Target, bacterial ribosomal RNA large subunit methyltransferase H: MKITFVAVGSVKKSSIAEASADYLKRIKRYAPVDIVEVKDEGASLKMPREDVLRKEGQRILSALGQGGYTVVLADTGSSMTSAAFSKFIEGLMNQGRKNVSFVVGGAYGLHKDVYGTADLVLSLSAMTLPHDLARLFLYEQVYRAFTIMRGEPYSH

Starting minibinder: SKKKKKKKKKKGGDDDDEEEEEEEEELLEDLKTLFYLLSLIEKMGLKNESLVTIYKILLRYAIKKLQ

Predicted starting complex, target first:
């Protein structure tokens, strides 16, 4: 099963970017990984919030295509333990799913049409996470899910 | 880092200032992130293994930049 991460914008050059690359490399040892970064509108101070959400949403929907399992990340989503998240990913693989996509929104979150595609709305943390940190946390949780699934020690 | 301060842009005399500003902004961003994570860990407790793990790896990468 391929794992696709669809995110709005890029991660700033920082320790978050370096740690993200490290976790993505670790995940790639377990499964094929695609990263799709769609253009953000967050730098535009003249655009209304709804127009930002709509434009970013259209780009996300184009990147997702059809027929994949879609997980949307949102604070209002369901929470899972790391063990439950590992079982969830394993369950998708056992169902013969070819792709799972994880969607991370921009500064204003996600348009309602993106939520309309979601097979699951997932919360990573009880706290709202900044975009770059939310992406890093997602990569860490996916890596952790594979270590649990395979009975392998977490590599620190 | 003194290593980064020695680098000069071939085109102009303000290269060192631009590189130093970029490096300072990256470090400031790292420090903001680390302080934010400490606040989350304090609020949610040390039992959140993923938060503590992320804090540790980010600290390691930030320290590496200072050496």

All structures were predicted, and each outcome reflects a computed interface score rather than a measurement.

## Trial 1: R60K

Binder R60, in helix 2, lay near the like charge of target R26. With lysine there, the design was inferior by the score. K60 made no consistent target contact, and the contacts did not explain the decline. The starting sequence remained the working design.

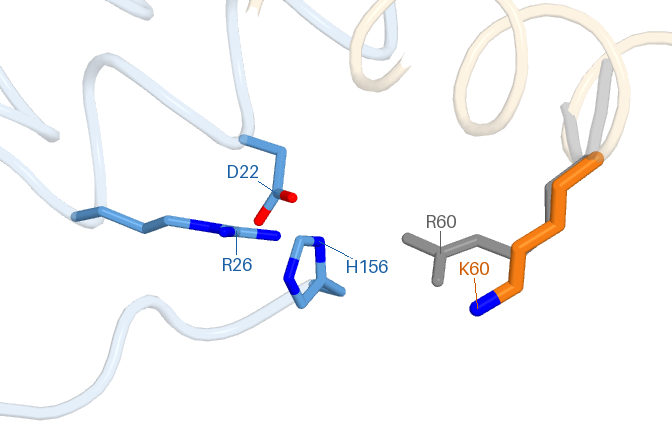
R60K beside target D22, R26 and H156, with the old side chain gray, the new one orange and target residues blue. Dashes in these pictures mark polar contacts in a single prediction; the text follows the consensus of the predictions, so the two can differ.

## Trial 2: L66I

Binder L66, at the end of helix 2, had no regular contact with the target. The score rated L66I comparable to the working design. Isoleucine also stayed clear of the target, which probably explained the tolerance. Leucine was retained.

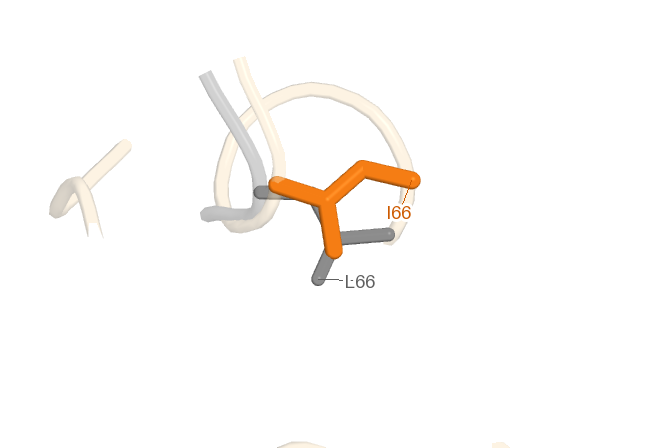
L66I, with no target residue near enough to draw.

## Trial 3: K43W

In helix 1, binder K43 rested against M127 in a target loop. The tryptophan variant proved inferior and was dropped. W43 only grazed M127, suggesting that a rigid ring followed this surface less well than lysine's flexible chain.

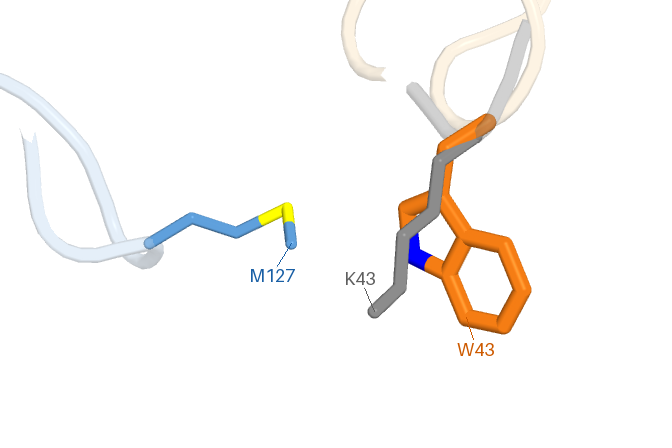
K43W beside target M127.

## Trial 4: L58H

Binder L58, in helix 2, contacted target S15, I16 and L136. By the score, L58H was greatly inferior, and it was discarded. The model could not place this binder reliably. A polar ring was probably a poor match for the aliphatic side chains of target I16 and L136.

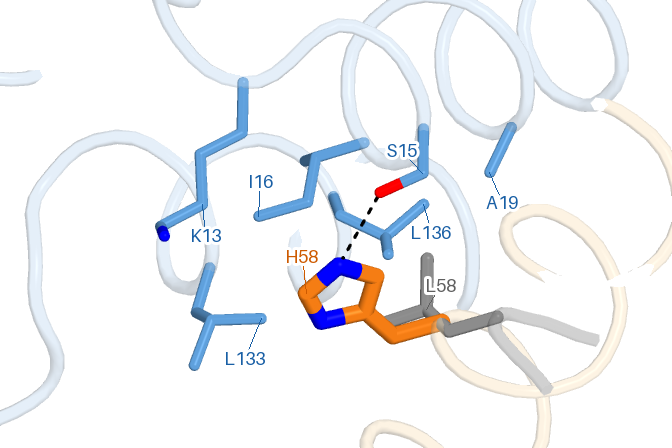
L58H among target S15, I16, L133 and L136.

## Trial 5: E29Y/K43R

Both replacements fell in helix 1, where binder E29 brushed target K12 and binder K43 lay against target M127. The pair was inferior to the working design and was not kept. Y29 met target K12, S14 and I16 and hydrogen-bonded to D132. However, R43 held no lasting contact, and the salt bridge from binder K65 to target E18 disappeared. These losses may have outweighed the gains, although neither replacement was tested alone.

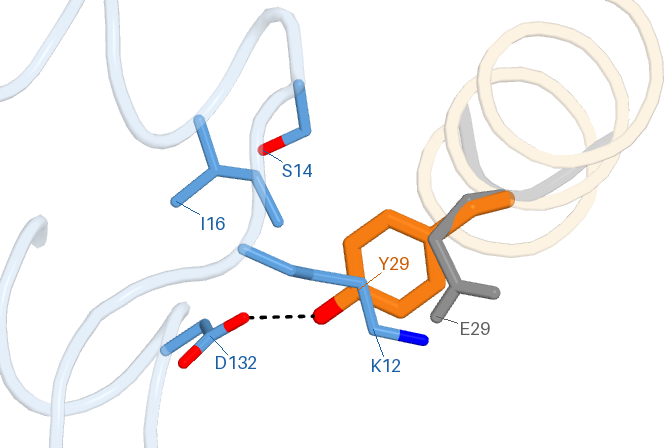
E29Y near target K12, S14, I16 and D132.

## Trial 6: D30T/Y61K

Binder D30, in helix 1, hydrogen-bonded to target S15, including its backbone. Binder Y61, in helix 2, covered target S15, E18 and A19 and hydrogen-bonded to D22. The double variant was far inferior by the score and was set aside. Its position on the target was uncertain. Disturbing both helices around target S15 was a plausible cause, but the two effects could not be separated.

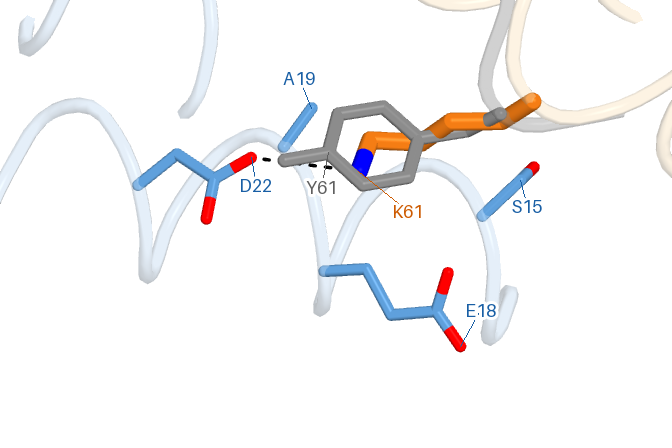
Y61K beside target S15, E18, A19 and D22.

## Trial 7: I54W

Binder I54, in helix 2, sat against target L136, F137 and the side chain of E140. Tryptophan gave a markedly inferior design, so isoleucine stayed. No dependable arrangement of the complex emerged. Although hydrophobic, the indole was probably too large for the space against this target helix.

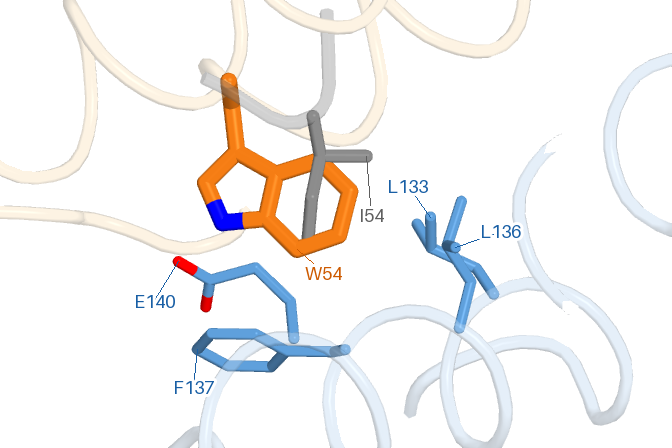
I54W among target L133, L136, F137 and E140.

## Trial 8: M44E

Binder M44, in helix 1, made only glancing contact with target S125 and M127. M44E was superior by the score and became the working design. E44 settled more fully against target M127. Its methylene groups may have supplied that contact while the carboxylate remained exposed to water.

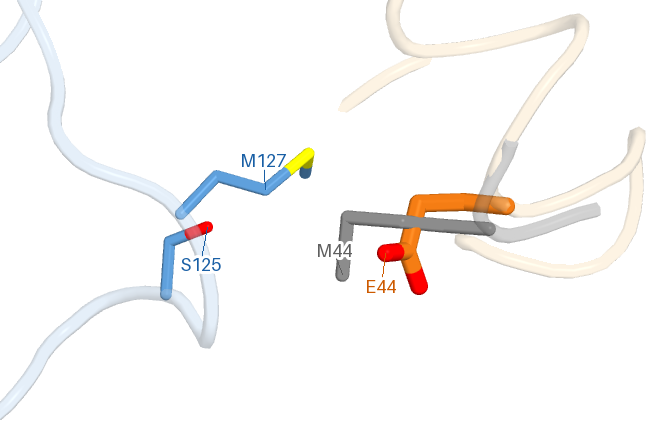
M44E beside target S125 and M127.

## Trial 9: Y61L

In the working design, binder Y61 lay across target S15, E18 and A19. Leucine left the score essentially unchanged. L61 covered the same three residues, and binder T33 gained contact with target L133. Nonpolar bulk therefore appeared sufficient here, without a ring or hydroxyl. Tyrosine was nevertheless retained.

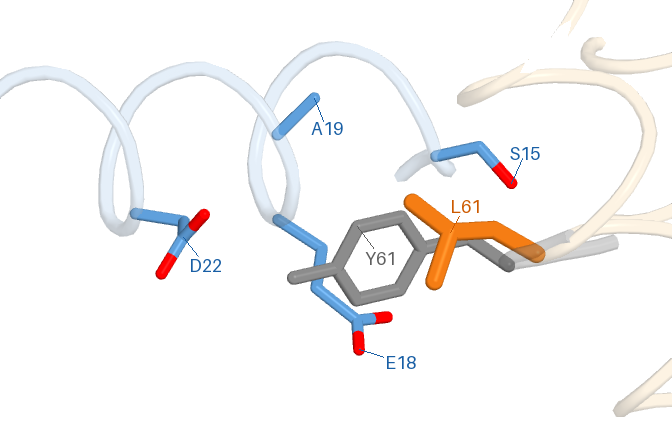
Y61L beside target S15, E18, A19 and D22.

## Trial 10: I57V

Binder I57, in helix 2, leaned on target Y23. The score placed the valine variant as superior, and it was carried forward. V57 touched target A19 and Y23 only lightly, while binder E44 gained a hydrogen bond to target S125. Removing one carbon may have let the binder seat differently, since the local contacts alone did not explain the gain.

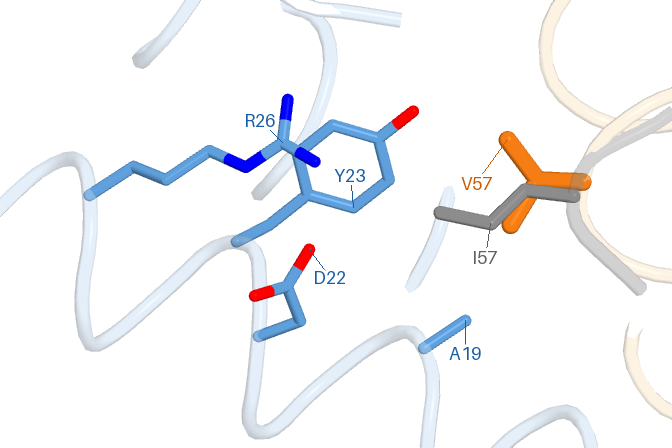
I57V near target A19, D22, Y23 and R26.

## Trial 11: L58Y

Binder L58 still bridged target S15, I16 and L136. With tyrosine, the design was substantially inferior, and leucine was kept. Y58 contacted target S15 and I16 but no longer L136. Binder D30 lost its hydrogen bond to the target S15 backbone, and binder E26 lost its salt bridge to target K13. New hydrogen bonds from binder E26 and K65 to target S14, and closer contact between binder V57 and target Y23, did not compensate. Like histidine, tyrosine probably had the wrong shape and polarity for this site.

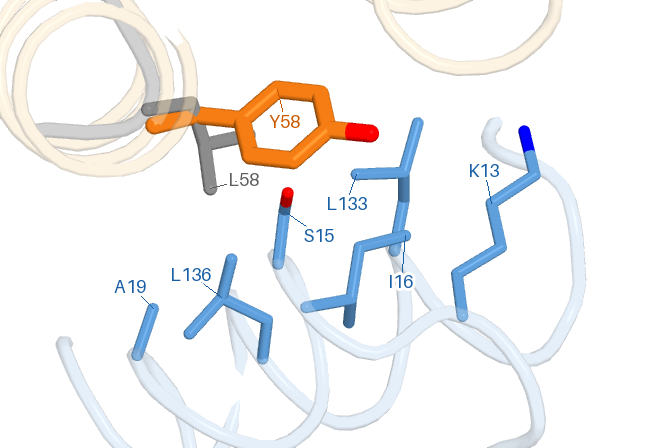
L58Y among target S15, I16, L133 and L136.

## Trial 12: L51F

Binder L51, early in helix 2, adjoined target F137. L51F came out inferior by the score and was not adopted. F51 still met target F137, but three polar links vanished: binder E26 to target K13, binder E44 to target S125, and binder T53 to target R144. The larger ring may have shifted the binder without reaching any new partner.

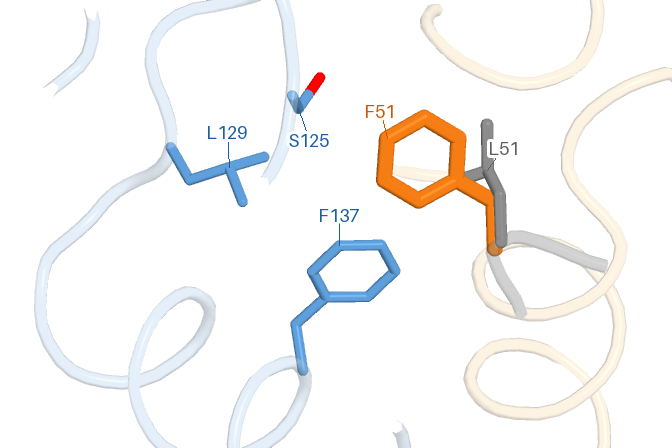
L51F near target S125, L129 and F137.

## Trial 13: I54G/L58W

Binder I54 contacted target L136, F137 and E140, while binder L58, one turn along, contacted target S15, I16 and L136. Together the replacements were far inferior, and both were discarded. The model found no convincing placement. Glycine removed a nonpolar side chain and may have loosened the helix, while tryptophan probably crowded position 58. Their separate contributions were unknown.

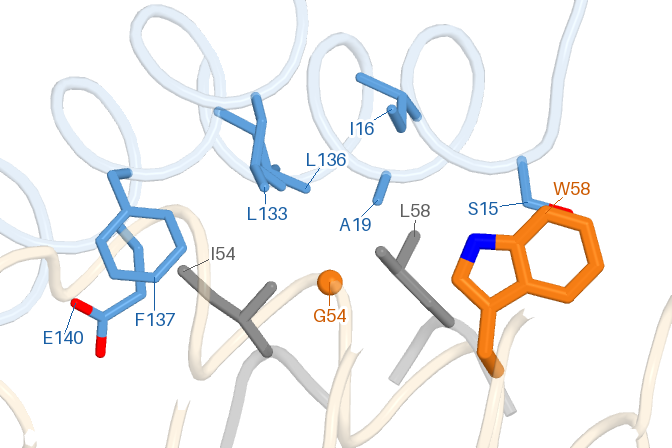
I54G/L58W laid onto the earlier design's pose, with target S15, I16, L133, L136, F137 and E140.

## Trial 14: S50V

Binder S50, near the start of helix 2, hydrogen-bonded to target E140, Q141 and R144. The score rated valine inferior, so serine remained. V50 lay against target F137 and Q141, but had no hydroxyl to sustain the polar network, the likely reason for the decline. The bond from binder E44 to target S125 was also lost.

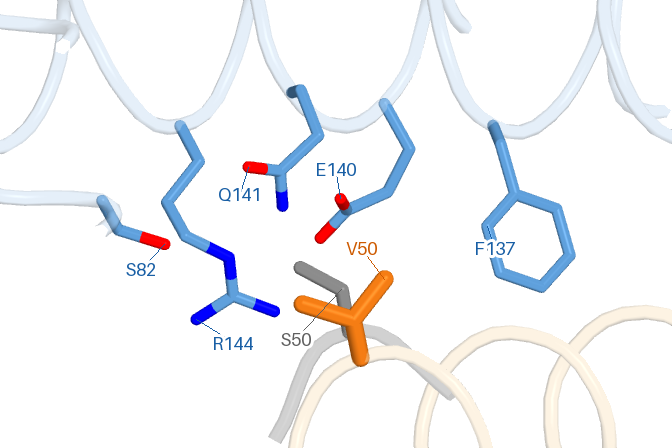
S50V among target F137, E140, Q141 and R144.

## Trial 15: L40M/A62T

Binder L40, in helix 1, contacted target M127, and binder A62, in helix 2, skimmed target S15. This combination was superior by the score and became the working design. M40 reached both target M127 and L129, whereas T62 still only skimmed target S15.

Binder E26 and D30 gained contact with target S14, although E26 lost its salt bridge to target K13 and approached the like charge of E18. Hydrogen bonds from binder E44 to target S125 and binder K65 to target S15 also disappeared. Methionine's longer reach may have helped, but neither replacement could be credited alone.

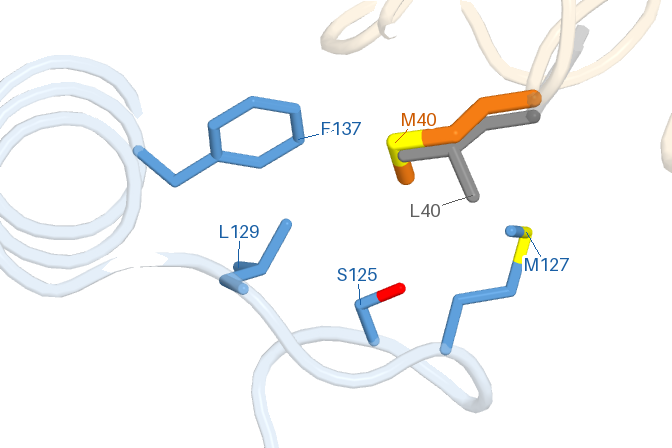
L40M near target S125, M127, L129 and F137.

## Trial 16: D30P

Binder D30 lay against target S14 and S15 and hydrogen-bonded to S15, including its backbone. Proline made the design greatly inferior and was rejected. P30 kept only a faint contact with target S15, and binder E26 lost contact with target K13 and S14. Proline could not reproduce aspartate's hydrogen bonds and probably also distorted helix 1.

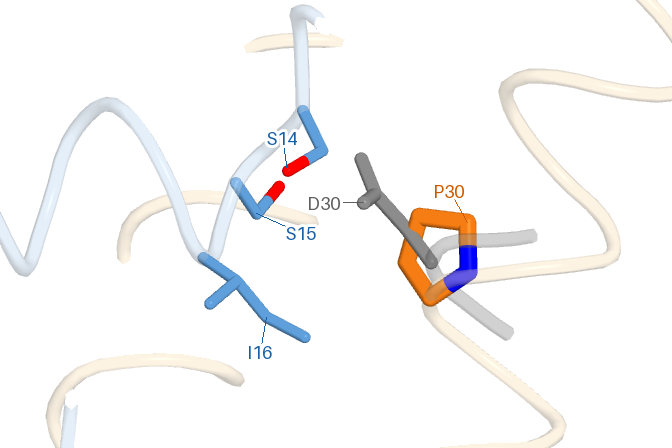
D30P beside target S14, S15 and I16.

## The resulting design

The best design, from trial 15, carried L40M/M44E/I57V/A62T. It was far superior to the start by the score, and its interface was predicted with confidence.

Final sequence: SKKKKKKKKKKGGDDDDEEEEEEEEELLEDLKTLFYLLSMIEKEGLKNESLVTIYKVLLRYTIKKLQ

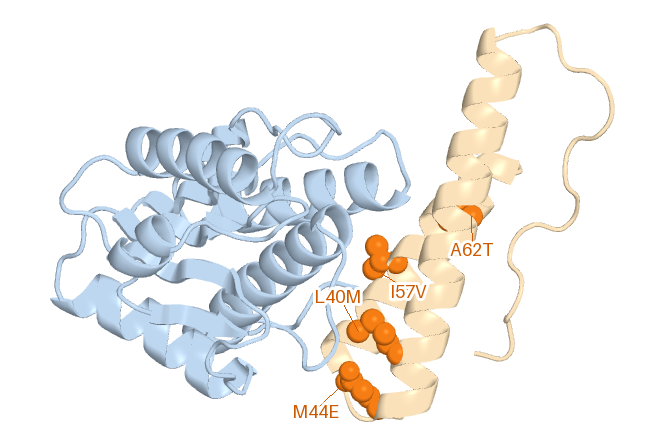
The final complex, with the target pale blue, the binder pale orange and side chains differing from the start as orange spheres.

## What the predictions favored

The predictions favored an aliphatic core, with binder L51, I54 and L58 against target I16, L136 and F137. Every variant with an aromatic ring at these positions was inferior, especially at 54 and 58. Two polar anchors flanked this core: binder D30 at target S15, and binder S50 at target E140, Q141 and R144. Both appeared to need a short hydrogen-bonding side chain, and proline at 30 and valine at 50 were disfavored.

At the target loop around M127, the predictions favored flexible side chains on the binder: lysine over tryptophan at 43, glutamate at 44, and methionine at 40, tested only alongside T62. Binder position 57 preferred valine to isoleucine, 60 preferred arginine to lysine, and 61 accepted tyrosine or leucine. Binder T33, Y36, L37, E49 and T53 also contributed modelled contacts but were never varied.